Editing a nanobody against a PFL_4669 family protein

The target is an integrating conjugative element protein of the PFL_4669 family.

Target sequence: MADSEEKRTGSLHSELKIELHSHYAIGLWQGRRVEKDEDGTVVKSAIIGMPHFLNKASLINQDSLKDNPIADAAMLGMEDKLTAANSNMQALIESIGKNMQWLPKGATLSEATVSEPLDIRVYSNTPLGYRCVFLLLGFDQFARLVLQAAHYGLISRQQRYDKLSDGSRLVREIYGCAMRYRSVAVSRLDAIENNSVWQQAISEFGEPDTAVLLGTRRSIFSPPIDESSTSFLRMRDISSSLPEILTSPSSD

Starting nanobody, numbered sequentially along the chain: QVQLQESGGGLVQPGGSLRLSCAASGYNIRDSVMNWVRQAPGEGREWVSGIAEDTDETYYADSVKGRFTIARDNVKNTLYLLMDSLKSDDTAVYYCARTGSDLGSTSTKTYWGQGTQVTVSS

The predicted pose of the binder on its target:
Amino acid sequence: MADSEEKRTGSLHSELKIELHSHYAIGLWQGRRVEKDEDGTVVKSAIIGMPHFLNKASLINQDSLKDNPIADAAMLGMEDKLTAANSNMQALIESIGKNMQWLPKGATLSEATVSEPLDIRVYSNTPLGYRCVFLLLGFDQFARLVLQAAHYGLISRQQRYDKLSDGSRLVREIYGCAMRYRSVAVSRLDAIENNSVWQQAISEFGEPDTAVLLGTRRSIFSPPIDESSTSFLRMRDISSSLPEILTSPSSD
Amino acid sequence: QVQLQESGGGLVQPGGSLRLSCAASGYNIRDSVMNWVRQAPGEGREWVSGIAEDTDETYYADSVKGRFTIARDNVKNTLYLLMDSLKSDDTAVYYCARTGSDLGSTSTKTYWGQGTQVTVSS
Repeated sequence: MADSEEKRTGSLHSELKIELHSHYAIGLWQGRRVEKDEDGTVVKSAIIGMPHFLNKASLINQDSLKDNPIADAAMLGMEDKLTAANSNMQALIESIGKNMQWLPKGATLSEATVSEPLDIRVYSNTPLGYRCVFLLLGFDQFARLVLQAAHYGLISRQQRYDKLSDGSRLVREIYGCAMRYRSVAVSRLDAIENNSVWQQAISEFGEPDTAVLLGTRRSIFSPPIDESSTSFLRMRDISSSLPEILTSPSSD
Repeated sequence: QVQLQESGGGLVQPGGSLRLSCAASGYNIRDSVMNWVRQAPGEGREWVSGIAEDTDETYYADSVKGRFTIARDNVKNTLYLLMDSLKSDDTAVYYCARTGSDLGSTSTKTYWGQGTQVTVSS
């Protein structure tokens, strides 16, 4: 087979290998299309899946590299939501772990796993993508603990359902946020000029927060910014903020 | 026990608007796919709209796309159908429906409300 020569072109790719052991996490990774019954009634909603999310994360990163303040706002919003979702997933794992602590020491629990785990090699060109993958890994861990707890009678069948739904929701809400992002070819230069490209973008997405537009607030996962446009915007903002006495032309 | 109670139907002129409500009890509507289905006199059931569990993703029949809006209020545990630009063809009994939901299950047990009448006439 042909050798991979990309490893010698001066670009290094971080490779992550993961295993998913629960049907629930495998389903969230793979995604699914909407399912309807014979009458057209929706019985299962769509799930976009992790590969599709990673494509969206890459798209946001690419737009941010092009000095796009809408993409910068999206990256920051996604980082904030992922931070909250990961914290909430950890709390779910800790909570179910307390339910498990009274299991007798002599008991060996059966793994609540599929017979064929899903082995995956993951690449993302932005930390945003890896953060969502780690969220899904957390859900896989949580789902397995919930299934064990239910199997050994430590939680009810309804509690099993509610807990799995809570964990699944954390991942699916992140997917939903990514699906709302649509790439538009806009940059801070368009914002400076306040041209028709800019006006169309903000009519669809709303105007980004001023700090994001000025580049003073960014996601720590955002690519480096070219400061020429943000320097211009910051200078204009400073001039408009100065006390009137200092900025007023002298009376002659 | 699961109960669904529709309201908000009535008589309206063509081009008019209505908001249907479906109050749910016995379960959290966030946890199920919720649907609106309608049935005109002498006809079979026609799916109108659906909303995903856990998210705000929405689905519409072509006949109502752009005119109807499905929404869910998880605090009030209530499903809505906002109907604009109503036509005589929209005259029907409207039912909210909960599709049975069990993670990993293929079962599709559906729970129905009693329906609310919408009549569009001049």

All structures and binding effects described here come from computation, not experiment.

1. The first round makes the edits E57D+T108S in the starting nanobody, the initial parent. E57 in CDR2 only grazes target A46, and T108 in CDR3 has no lasting contact. The pair is predicted to be tolerated, without gain, and is not kept. Neither new residue engages the target, as might be expected of conservative edits at the periphery.

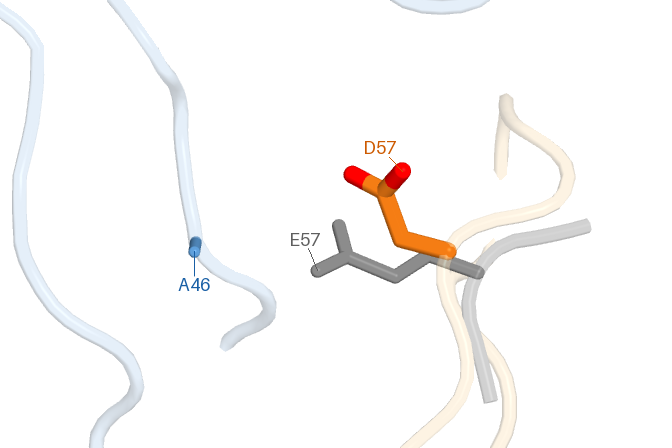
E57D beside target A46, with the old side chain gray, the new one orange and the target blue. Throughout, dashed lines are the polar contacts of just the one model drawn; a bond that most other predictions lack is treated as absent in the text.

2. N35D alters a CDR1 residue that rests against target T41 and hydrogen-bonds to the backbone of target V42. Computed binding goes down sharply, and the parent stays. The variant cannot be placed reliably, so the reason is an inference: aspartate has asparagine's shape but lacks its hydrogen-bond donor, and would bring a charge into a close contact.

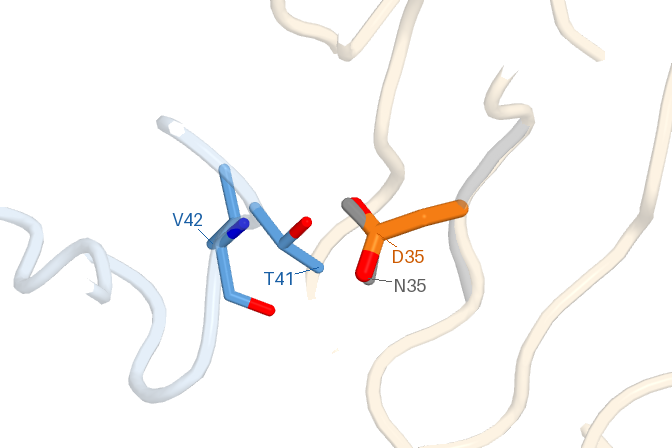
N35D laid onto the parent's pose, with target T41 and V42.

3. Next comes E53Y+T106Y. Binder E53 hydrogen-bonds to target S45 and forms a salt bridge with target R172, while binder T106 has no steady partner. The combination is computed to be unfavorable and is dropped. No dependable pose emerges. Loss of the charge pair is a plausible cause, although the second tyrosine may share the blame.

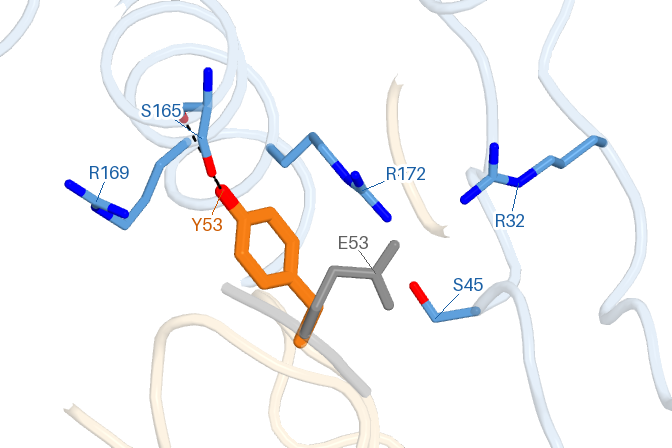
E53Y with target R32, S45, S165, R169 and R172.

4. Y59R replaces a CDR2 tyrosine that lies against target V34 and V42 and hydrogen-bonds to the backbone of target A46. The edit is predicted to be severely damaging and is discarded. The arginine's position is uncertain, but a flexible, charged side chain probably covers two valines less well than an aromatic ring does.

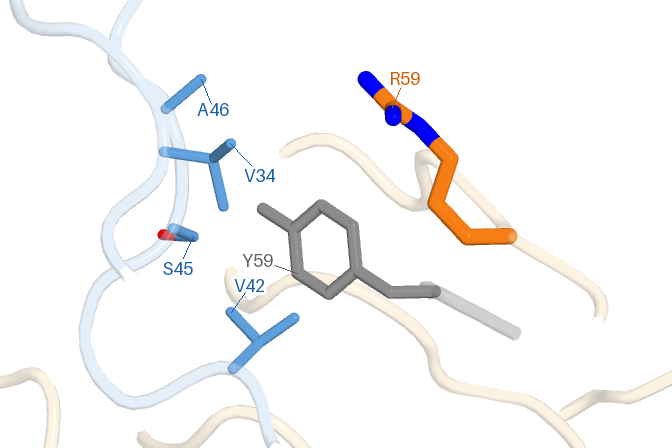
Y59R with target V34, V42, S45 and A46.

5. T99Y enlarges a CDR3 residue that hydrogen-bonds to the backbone of target V42. The variant ranks worse, leaving the parent in place. Its contacts cannot be assigned with confidence. Tyrosine retains a hydroxyl but holds it much farther out, and the ring may crowd the target loop.

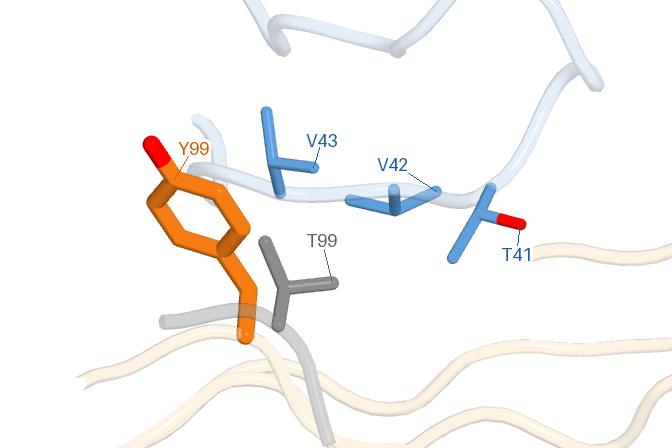
T99Y with target T41, V42 and V43.

6. R30E+S101A changes two binder loops. R30 in CDR1 lies against the like-charged target R169, and S101 in CDR3 hydrogen-bonds to target Y161. Together the edits are predicted to destabilize the complex, and neither is kept. No trustworthy pose shows whether the glutamate reaches R169. The lost hydrogen bond could outweigh any relief of repulsion, but the two effects cannot be separated.

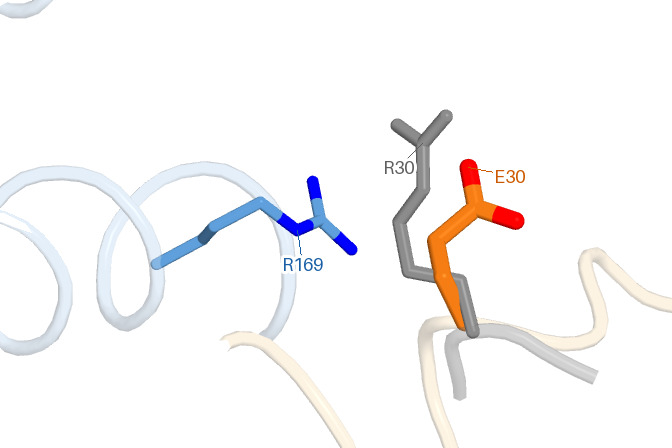
R30E beside target R169.

7. L103V shortens a CDR3 side chain nestled among target Y24, Y161, L164 and S165. Computed binding is essentially unchanged, and leucine stays. Valine keeps the contact with target Y24 and trades the others for S168, which suggests that this patch accepts aliphatic side chains of either length.

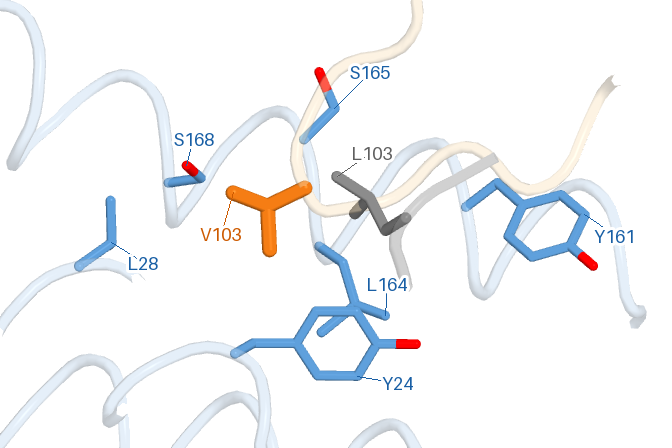
L103V with target Y24, L28, Y161, L164, S165 and S168.

8. G100R adds a long, cationic side chain where a CDR3 glycine makes no persistent contact. Computed binding goes up, and the variant becomes the parent. The arginine itself only brushes target Q158, Y161 and D162, but nearby contacts shift. Binder L103 exchanges target Y161 for L28, binder S105 gains a backbone hydrogen bond to target K44, and binder T108 settles against that lysine. Binder T99 loses its hydrogen bond to target V42. The benefit may therefore lie more in a reseated CDR3 than in the arginine's own contacts.

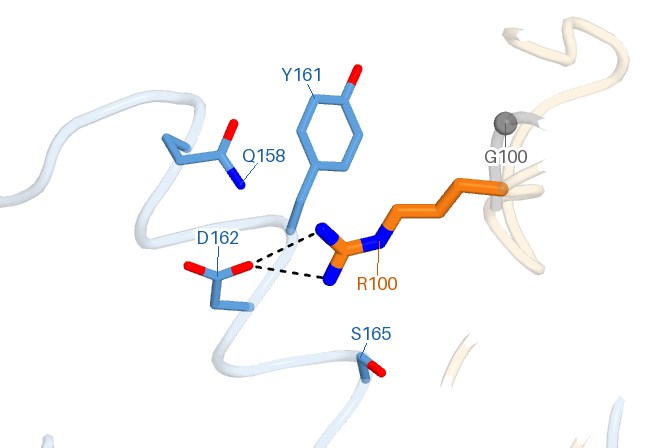
G100R with target Q158, Y161, D162 and S165, the old binder laid onto the new pose.

9. D54F+T106K follows. In the parent, D54 of CDR2 touches target R169 and R172 and forms a salt bridge with the latter, while binder T106 skims target K44. The pair is predicted to be advantageous, and both edits are carried forward. F54 lies against target S165, R169 and R172, whereas K106 remains marginal, and binder D31 loses its salt bridge to R169. Arginine offers an aromatic ring both a flat cationic group and a hydrocarbon stem, which may repay the lost charge pairs. The contacts point toward F54, but no variant isolates it.

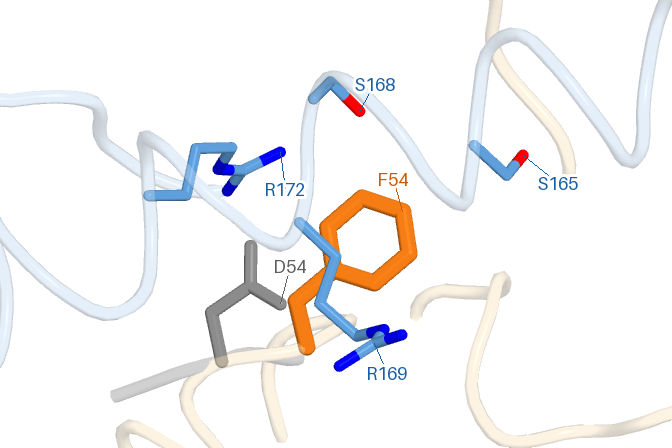
D54F with target S165, S168, R169 and R172.

10. V33W+D102F introduces two aromatic residues. Binder V33 touches target V42, and binder D102 meets target Y24 while forming a salt bridge with target R160. This variant ranks far worse and is set aside. Its binding geometry is unresolved. Tryptophan may be too bulky beside V42, and phenylalanine cannot make the aspartate's polar interactions, so either edit could be responsible.

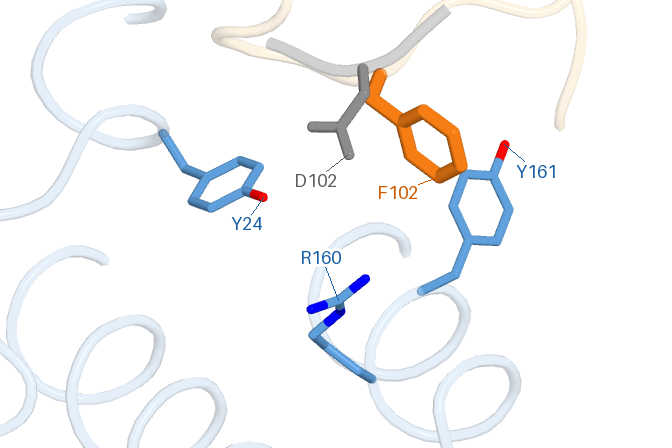
D102F with target Y24, R160 and Y161.

11. G104V replaces a CDR3 glycine in faint contact with target H23 and Y24. The edit is predicted to stabilize the complex and joins the parent. Valine now sits against both rings, and binder D102 gains a backbone hydrogen bond to target K44. The branched side chain probably fills unused space and may also stiffen the loop.

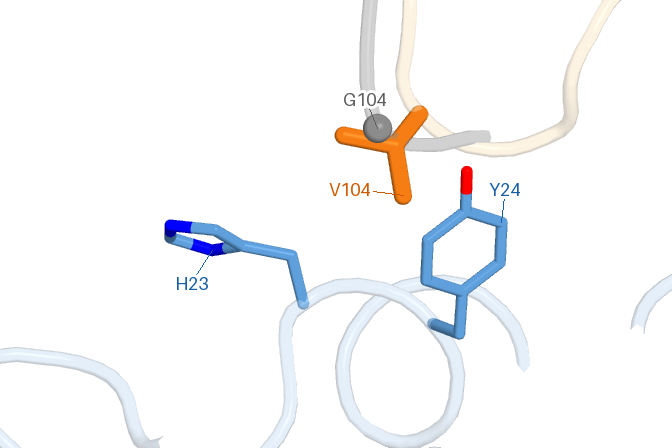
G104V beside target H23 and Y24.

12. R30G removes the binder arginine that still lies against target R169. The variant ranks about level with the parent, which is retained. Glycine makes no lasting contact, so relief of repulsion may offset the lost packing, or the position may simply contribute little.

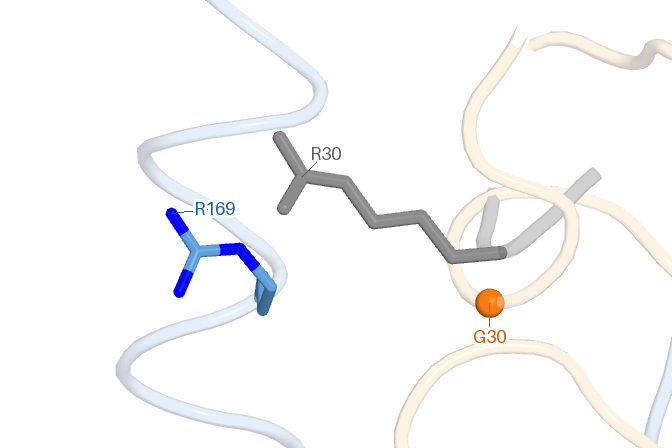
R30G beside target R169.

13. V33E+Y59I edits two binder residues that both touch target V42. Y59 also contacts target V34 and S45 and hydrogen-bonds to the A46 backbone. The pair is computed to be strongly unfavorable and is rejected. E33 forms a salt bridge with target R32, lies along V43 to S45 and hydrogen-bonds to S45, but binder E53 loses its own bonds to R32 and S45. I59 scarcely reaches target K36 and V42. The glutamate thus seems to take over a neighbor's partners while the tyrosine's contacts go unreplaced, though each edit's share is unknown.

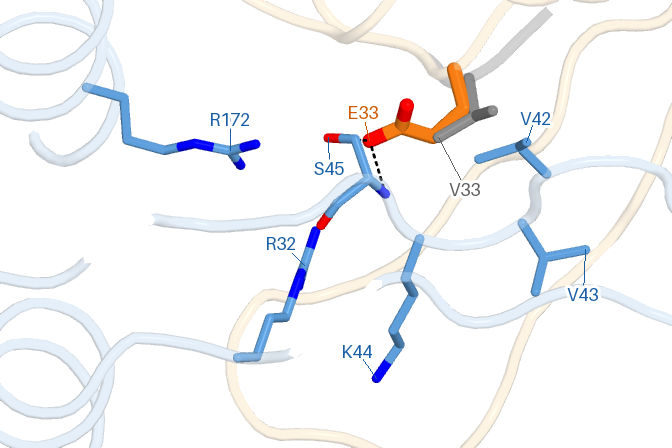
V33E with target R32, V42 to S45, and R172.

14. R100E+V104G reverses the charge of a binder residue resting on target Y161 and removes the valine beside target H23 and Y24. Computed binding goes down, so the parent stands. E100 still meets Y161, but G104 only grazes Y24, and binder D102 trades its backbone hydrogen bond to target K44 for a salt bridge with target R160. Undoing round 11 probably explains at least part of the decline, leaving the effect of the charge reversal uncertain.

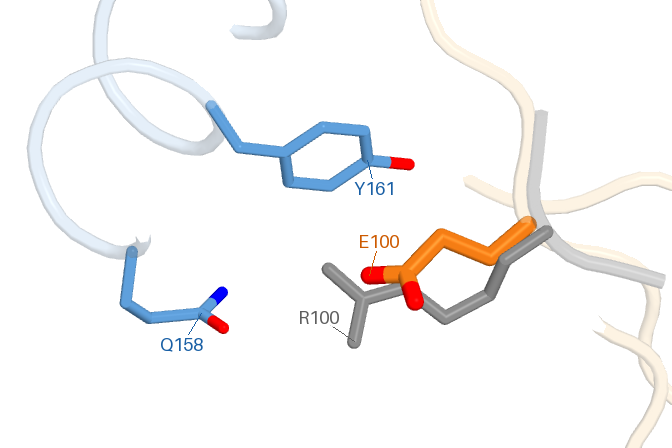
R100E with target Q158 and Y161.

The best design is the parent established in round 11, which carries D54F+G100R+G104V+T106K. It ranks far better than the starting nanobody, and its interface is predicted with confidence.

Final sequence: QVQLQESGGGLVQPGGSLRLSCAASGYNIRDSVMNWVRQAPGEGREWVSGIAEFTDETYYADSVKGRFTIARDNVKNTLYLLMDSLKSDDTAVYYCARTRSDLVSKSTKTYWGQGTQVTVSS

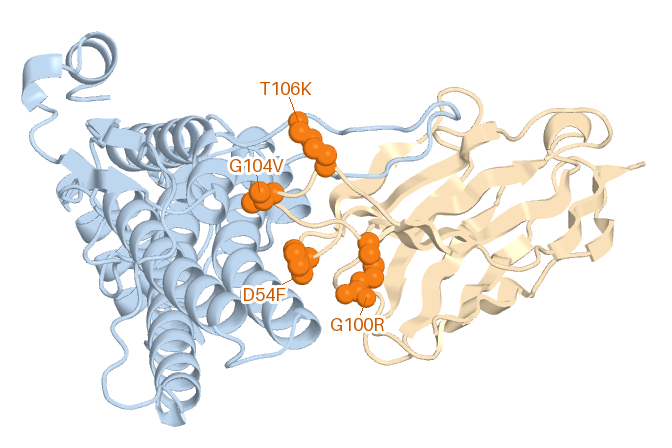
The final complex, with the target pale blue, the binder pale orange and the side chains that differ from the start as orange spheres.

The predictions favor a binder that holds the target loop from R32 to A46 together with the neighboring helices. Around target V42, they favor a compact V33, a neutral amide at N35 and an aromatic Y59, alongside the untested framework residue W47. At target R169 and R172, they favor an acidic binder E53, which also bonds to target R32 and S45, next to an aromatic residue at 54, a choice tested only together with K106.

In CDR3, the predictions favor arginine over glycine at 100, leucine or valine at 103, and valine at 104 against target H23 and Y24, with backbone hydrogen bonds to target K44. Binder positions 30, 57 and 108 appear to tolerate some change without benefit. The edits to avoid are those that add charge or bulk around target V42 or remove the binder's Y59 ring, since every large fall in computed binding includes such a change.